A histidine on an exposed loop, just after a glycine, was the landmark of this site. Beside it lay a largely hydrophobic surface formed by several helices. The target was an archaeal PadR family transcriptional regulator, possibly a single domain of it, and the binder was an 86-residue helical miniprotein. Every structure and binding outcome here was predicted by computer, and none was measured.

Target sequence: MELARYTVRGLIGSVILHLLYRNPMHGYEIVNRIKELTGHSFGPGTIYPILYRMEEHGLIKSSWKKIGKRRMIKLYSLTEKGVETLNELKVLWREKLVKLIHSIIGH

Starting binder sequence: SLEGLSFEEKKEIYLKALRKLREILKEALKKLKKMPDIDPDIISDYEEGISAINSALSHPDDLERLIFTIMLYYLMYKGVASEYLD

Predicted starting complex, target first:
Amino acid sequence: MELARYTVRGLIGSVILHLLYRNPMHGYEIVNRIKELTGHSFGPGTIYPILYRMEEHGLIKSSWKKIGKRRMIKLYSLTEKGVETLNELKVLWREKLVKLIHSIIGH
Amino acid sequence: SLEGLSFEEKKEIYLKALRKLREILKEALKKLKKMPDIDPDIISDYEEGISAINSALSHPDDLERLIFTIMLYYLMYKGVASEYLD
Repeated sequence: MELARYTVRGLIGSVILHLLYRNPMHGYEIVNRIKELTGHSFGPGTIYPILYRMEEHGLIKSSWKKIGKRRMIKLYSLTEKGVETLNELKVLWREKLVKLIHSIIGH
Repeated sequence: SLEGLSFEEKKEIYLKALRKLREILKEALKKLKKMPDIDPDIISDYEEGISAINSALSHPDDLERLIFTIMLYYLMYKGVASEYLD
């Protein structure tokens, strides 16, 4: 179970890069889109630490956007490093997807 | 490889993989439920996986959803299987 959850966190990071490549998003949008793409509801306690780590490593960046008089919300977007990392991951994930499908179907 | 395949060819492969994975999860779930001290969260995770696969099959033209559902729940299965079923 714990190894599977560790591997799942790597998949989540890749999904976040993929989502942000399309357009910048707020944290709540990212959470919802991950649920739509995976069928699993990862809580904020799982997603936000991953976002923090990705920003710390320079893969994404955030800016604060004022909503109304006293509310601020973070908008996340890819950095140049994030785009480069996504392109590398696409190659690796494409190869892994083929192997996973082969393992499932047995061809 | 999947390179050079049409949208429809990829779709059929992903749907086949999801239907097979659903079978694998159902069979594994039967075995896990017979284990006397199984963590109930594992049972819930497998039931959620079957539900997620059914939802993905209801959106068969959404290839990204098919792909990510395959990847997430196959990885979940392998992790639990290596701990409890092997």

The binder's third helix lay across the site, its first helix met the target's stretch from Leu97 to His107, and its second faced the loop bearing that histidine, His40. Each mutant was compared with the reference, meaning the best design so far. Edited residues always belong to the binder, and the residues they touch to the target.

The first mutant, Ala52Ile, replaced a small second-helix side chain that rested on the target's Gly39. It came out far behind in the prediction, with no reliable binding pose. The helix probably approached the loop too closely to admit a branched side chain.

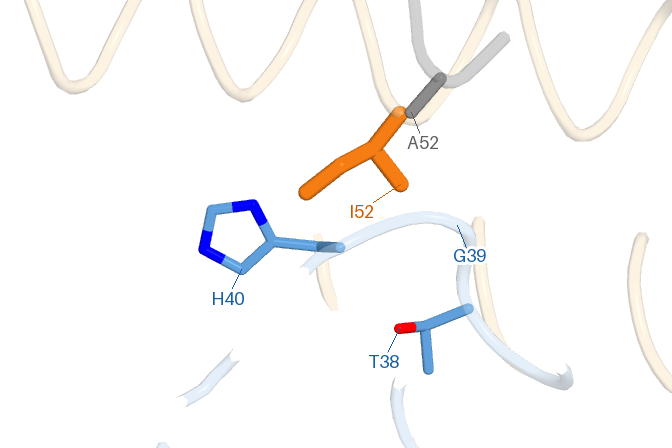
Ala52Ile near target Thr38, Gly39 and His40, with the old side chain gray, the new one orange and target residues blue. Here and below, any dashes link polar atoms that lie close in one sampled model; the text goes by what most predictions agree on, which may be fewer bonds.

Glu48Leu was paired with Ile70Gln. Glu48 lay against His40 and hydrogen-bonded to it, while Ile70 only grazed Ile104. The pair was predicted to be highly deleterious, and no convincing complex emerged. Leucine cannot make that hydrogen bond and glutamine is polar for a spot beside isoleucine, so either edit could have been responsible.

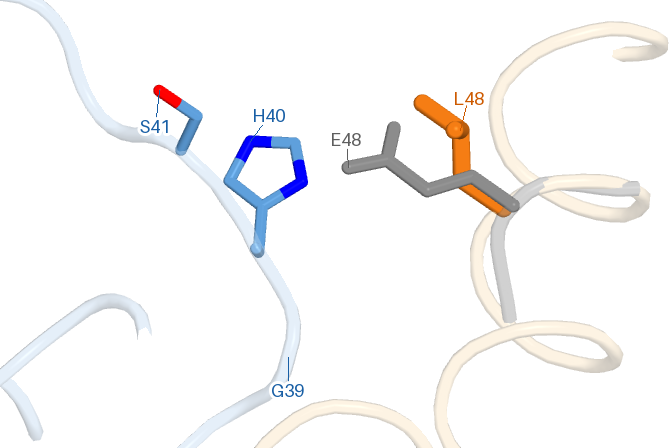
Glu48Leu, laid onto the reference's pose, beside target Gly39, His40 and Ser41.

Ala17Gln and Phe68Asp came together. Ala17 sat against Ile101 and Ile105, and Phe68 against Val15, His18 and Leu37. Binding was predicted to be much weaker, and the binder could not be placed with confidence. Burying a carboxylate where an aromatic ring had been is usually costly, though glutamine may also have crowded the first helix.

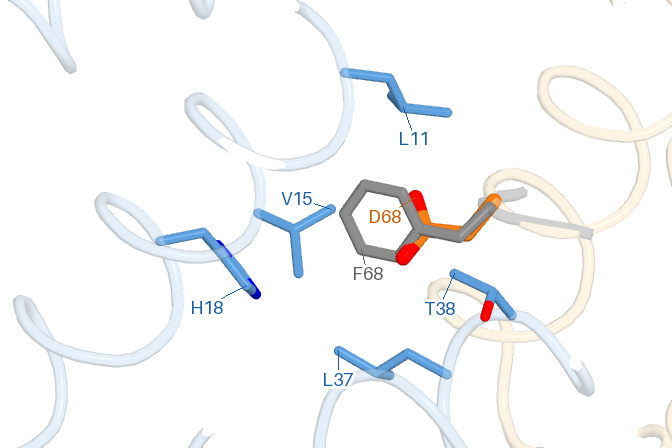
Phe68Asp, laid onto the reference's pose, among target Val15, His18 and Leu37.

Leu21Ile altered a first-helix residue that just brushed Ile104. The edit was expected to hurt, and the pose became uncertain. So faint a contact does not explain this; leucine's shape may have mattered within the binder itself.

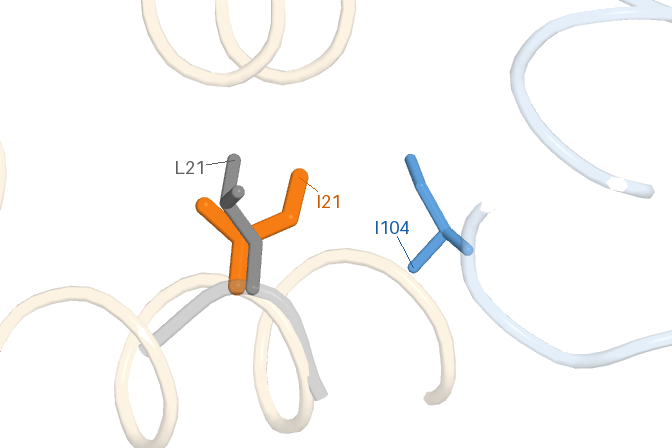
Leu21Ile near target Ile104.

Leu21Met changed the same marginal neighbour of Ile104, while Glu48Ala removed the carboxylate bonded to His40. This mutant fell far behind in the prediction and yielded no trustworthy pose. Losing the hydrogen bond was a plausible cause, but position 21 had already proved sensitive alone.

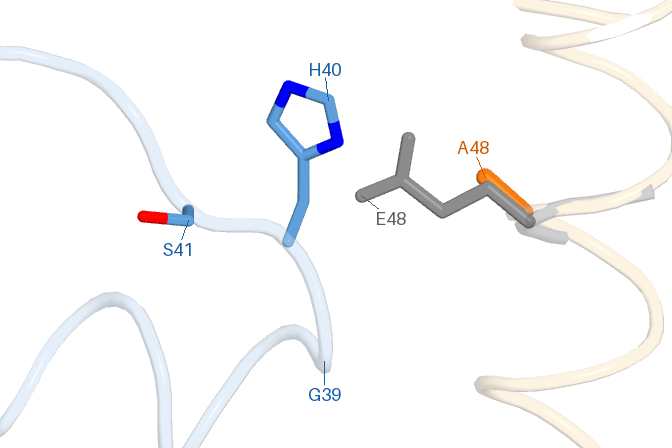
Glu48Ala, laid onto the reference's pose, beside target Gly39, His40 and Ser41.

Thr69Tyr and Tyr73His changed the third helix, where Thr69 lightly touched Leu37 and Thr38, and Tyr73 skimmed Thr38, Gly39 and His40. Together they were expected to hurt badly, leaving no dependable arrangement of the chains. A large ring at position 69 may have lacked room, but the edits were not separated.

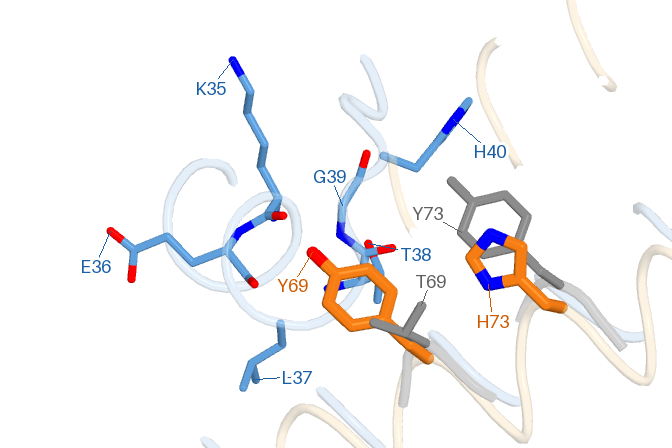
Tyr73His and Thr69Tyr, laid onto the reference's pose, along target Lys35 to His40.

Tyr14Trp and Lys20Leu both fell in the first helix, where Tyr14 covered Leu97 and Ile101, and Lys20 leaned on Ile104. The mutant was predicted to bind far more weakly, with no settled pose. Both new residues were hydrophobic, which suggested that matching the surface's character was not enough without the right shape.

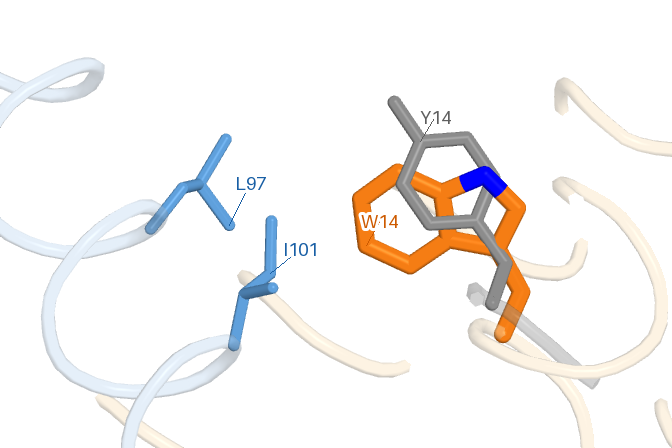
Tyr14Trp beside target Leu97 and Ile101.

Glu48Arg reversed the charge of the residue hydrogen-bonded to His40. It came out behind in the prediction. Arginine hardly reached the histidine, and the binder's Met71 lost contact with the target's Leu11. This single edit supported the inference that His40 preferred a hydrogen-bond acceptor here, something leucine and alanine also lacked.

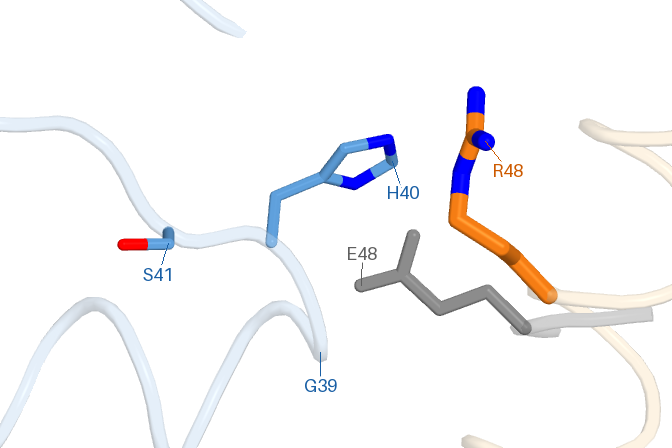
Glu48Arg beside target Gly39, His40 and Ser41.

Tyr14Arg put a flexible, charged side chain in place of the ring covering Leu97 and Ile101. Weaker binding was predicted. Arginine kept only a faint touch on Ile101, and the binder's Met71 left Leu97, although its Phe68 gained the target's Trp93. Tyrosine's flat ring probably fitted this hydrophobic patch better.

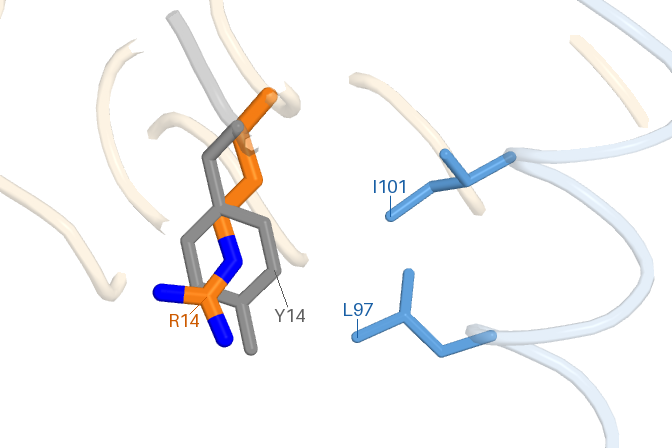
Tyr14Arg beside target Leu97 and Ile101.

Lys16Ile was combined with Ile70Met. Lys16 lay on Ile105 and hydrogen-bonded to His107, while Ile70 scarcely met Ile104. The mutant was predicted to bind more tightly and became the reference. Ile16 kept the Ile105 contact without the hydrogen bond, and Met70 reached Leu100, Ile101 and Ile104. The binder's Leu2 also gained the target's Leu97, and its Ile24 gained Ile104 and His107. Methionine's unbranched chain may have filled a hydrophobic gap, though the credit belonged to the pair.

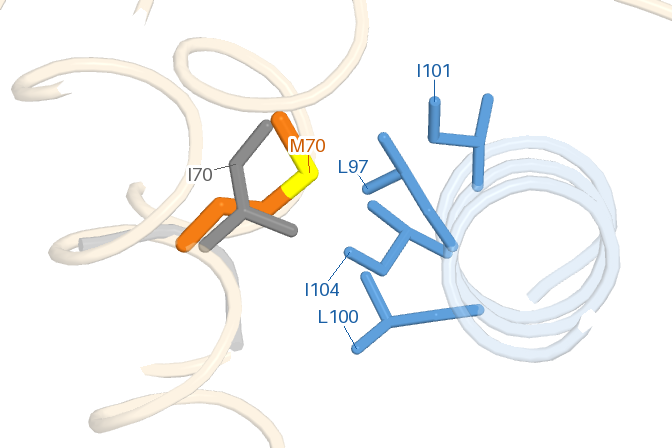
Ile70Met among target Leu97, Leu100, Ile101 and Ile104.

Ile53Val shortened a second-helix residue that had no consistent contact with the target. It came out ahead in the prediction and was carried forward. Valine made no steady contact either, and the binder lost close packing of its Leu21 on Ile104 and its Glu48 on His40. The contacts did not explain the gain.

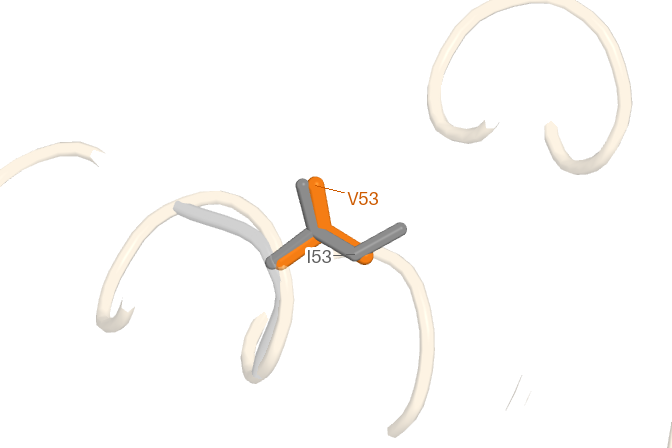
Ile53Val, with no target residue close enough to be drawn.

Glu3Asp was tried with Tyr73His. Glu3, in the binder's opening loop, had no regular partner, while Tyr73 by now lay against His40 and hydrogen-bonded to it. The pair was predicted to be beneficial, and both edits joined the reference. Asp3 brushed Arg94, and His73 hydrogen-bonded to the backbone of Thr38, a bond the binder's Thr69 gave up. The binder's Glu48 again packed against His40, perhaps given room by the smaller ring. Neither edit was isolated, but histidine at 73 was evidently acceptable here, casting suspicion on Thr69Tyr in the earlier pairing.

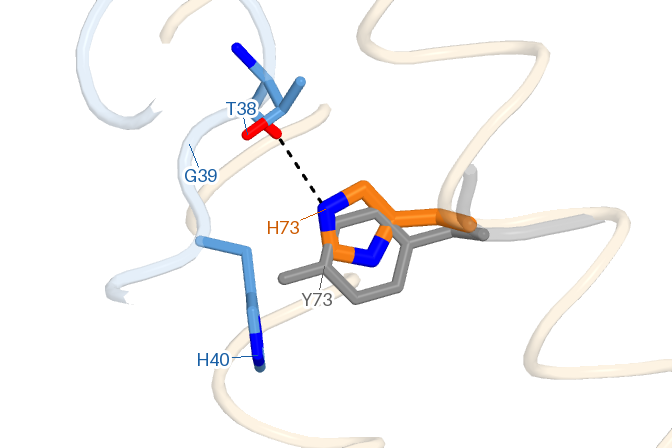
Tyr73His beside target Thr38, Gly39 and His40.

Asp3Leu and Met76Arg changed two residues with only glancing contacts, Asp3 with Arg94 and Met76 with Val8 and His40. They were expected to hurt severely, and no credible pose remained. Such light contacts explained little, though a new charge near Val8 may have been unwelcome.

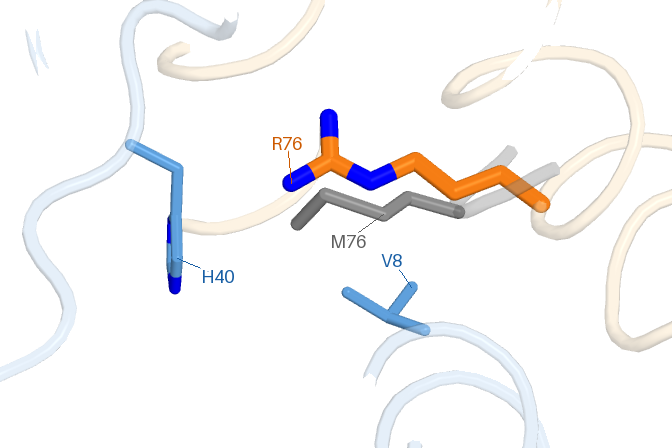
Met76Arg near target Val8 and His40.

Phe68Met and Met70Tyr exchanged aromatic and flexible side chains on the third helix. Phe68 lay on Val15, His18 and Leu37, and Met70 on Leu100, Ile101 and Ile104. The prediction put this mutant far behind, without a well-defined complex. Methionine may have underfilled the first pocket, or tyrosine overfilled the second.

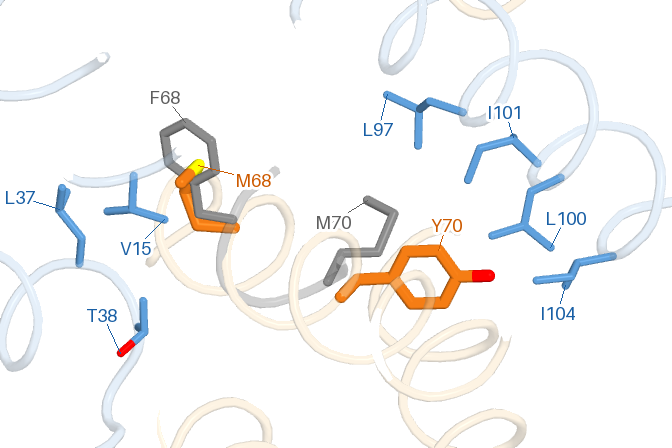
Phe68Met and Met70Tyr with target Val15, Leu37, Leu100, Ile101 and Ile104.

Ile24Gln accompanied Ala52His. Ile24 rested on Ile104 and His107, and Ala52 on Gly39. Much weaker binding was predicted. Gln24 only grazed Ile104, whereas His52 bonded to the Gly39 backbone and pressed against Gly39 and His40. The binder's Glu48 lost both its hydrogen bond and its packing with His40, and new contacts elsewhere did not compensate. Bulk at 52 again looked troublesome, though the lost packing at 24 may have contributed.

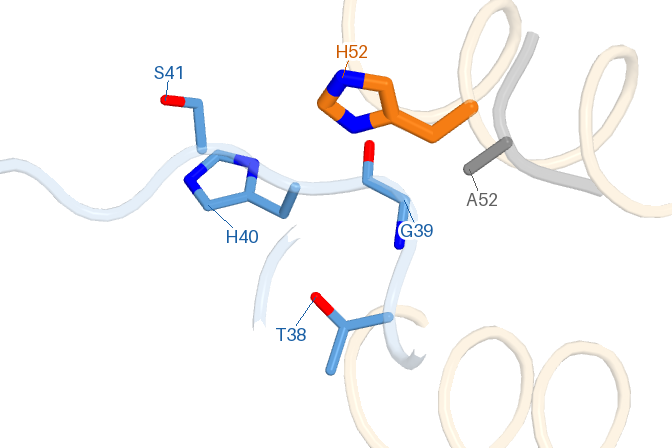
Ala52His beside target Thr38, Gly39, His40 and Ser41.

Ile67Ala trimmed a side chain lying on Leu97, and Lys78Gln changed one with no lasting target contact. The pair was predicted to be neutral and was not kept. Ala67 barely reached Leu97, and Gln78 found no partner. The binder's Phe68 gained the target's Leu11, while its Glu64 stopped packing on His18. Bulk at 67 seemed dispensable, perhaps because other binder residues also covered Leu97.

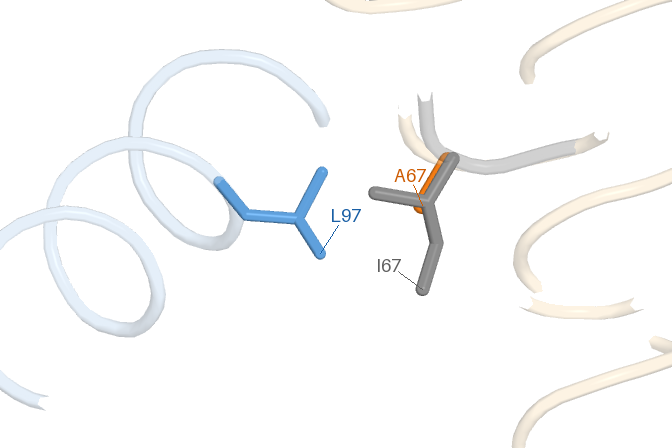
Ile67Ala beside target Leu97.

Leu72Ile came with His73Tyr. Leu72 nestled among Val8, Leu11, Thr38, His40 and Phe42, and His73 bonded to the Thr38 backbone. This mutant was predicted to bind much more weakly. Ile72 retained only Val8 and Thr38, although Tyr73 bonded to the backbone of Thr38 and Gly39 and lay against Thr38 and His40. The binder's Ala52 and Thr69 also lost contacts along that stretch. Since earlier references had carried Tyr73, the likelier cause was isoleucine branching too near the backbone to fill leucine's pocket.

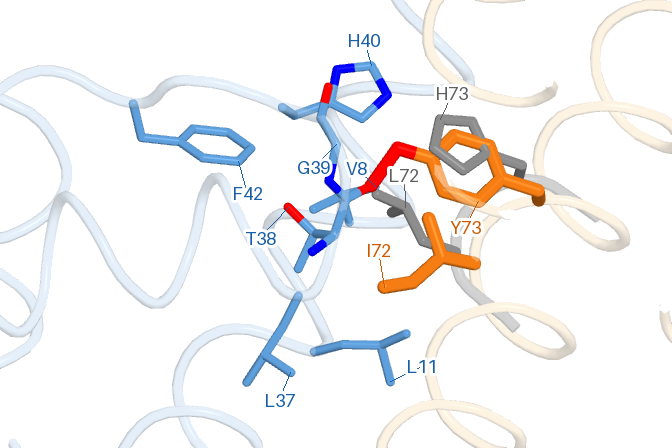
Leu72Ile and His73Tyr with target Val8, Leu11, Thr38, Gly39, His40 and Phe42.

Met70Lys placed a charge on the side chain that spanned Leu100, Ile101 and Ile104. It was predicted to be strongly deleterious, and no reliable pose was found. Lysine resembles methionine in length and flexibility, so the probable cost was burying its charged tip among hydrophobic residues.

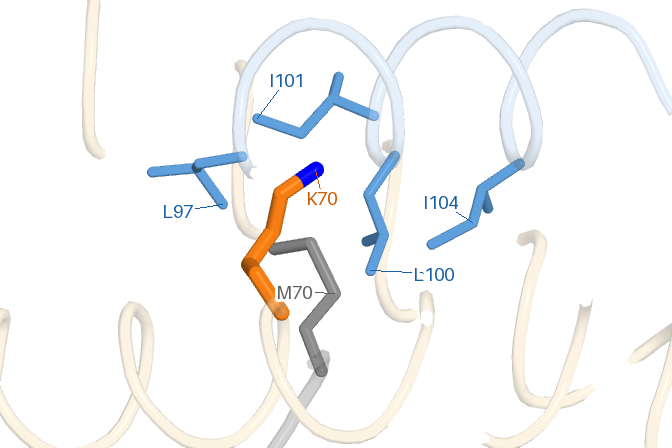
Met70Lys, laid onto the reference's pose, among target Leu97, Leu100, Ile101 and Ile104.

Asp45Pro replaced a second-helix residue at the fringe of His40. It finished far behind in the prediction. Proline made no steady target contact, and the binder's Thr69 came away from Thr38, although its Phe68 gained Leu11 and its Tyr77 bonded to His107. Lacking a backbone amide hydrogen, proline may have distorted the helix that carried Glu48 and Ala52.

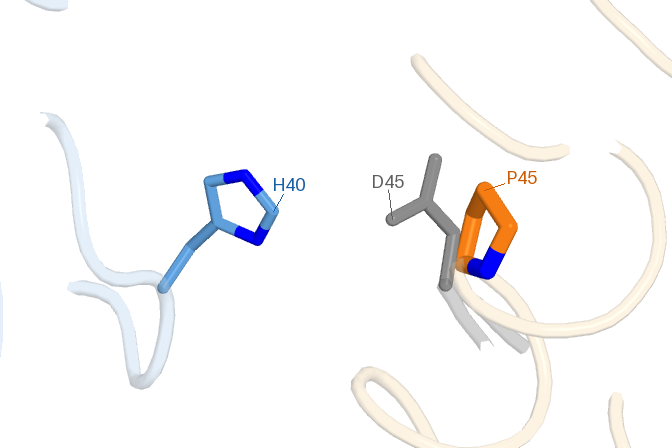
Asp45Pro near target His40.

The best design overall carried Glu3Asp, Lys16Ile, Ile53Val, Ile70Met and Tyr73His. It came out far ahead of the starting binder in the prediction, with a confidently modelled interface.

Final binder sequence: SLDGLSFEEKKEIYLIALRKLREILKEALKKLKKMPDIDPDIISDYEEGISAVNSALSHPDDLERLIFTMMLHYLMYKGVASEYLD

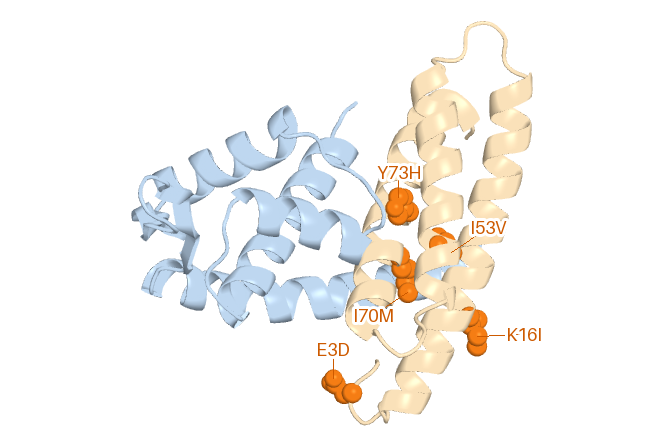
The whole final complex, with the target pale blue, the binder pale orange and side chains that differ from the start as orange spheres.

The predictions favored a binder whose third helix carried closely fitted hydrophobic side chains: phenylalanine at 68 against the target's Val15, His18 and Leu37, flexible methionine at 70 against Leu100, Ile101 and Ile104, and leucine at 72 against Val8, Leu11 and Phe42. The binder's Met71 and Tyr74, and its Glu64 with a salt bridge to the target's Arg22, also contributed contacts but were never varied. On the first helix, the favored design had tyrosine at 14, alanine at 17 and isoleucines at 16 and 24 along the target's stretch from Leu97 to His107.

Around the target's loop, the predictions favored glutamate at binder position 48 to hydrogen-bond with His40, small residues at 52 and 69, and histidine at 73 to meet the Thr38 backbone. They argued against charge at 14 or 70, proline at 45, bulk facing Gly39, and even the swap of leucine for isoleucine at 21 and probably 72. Preferences drawn only from paired edits remained the least certain.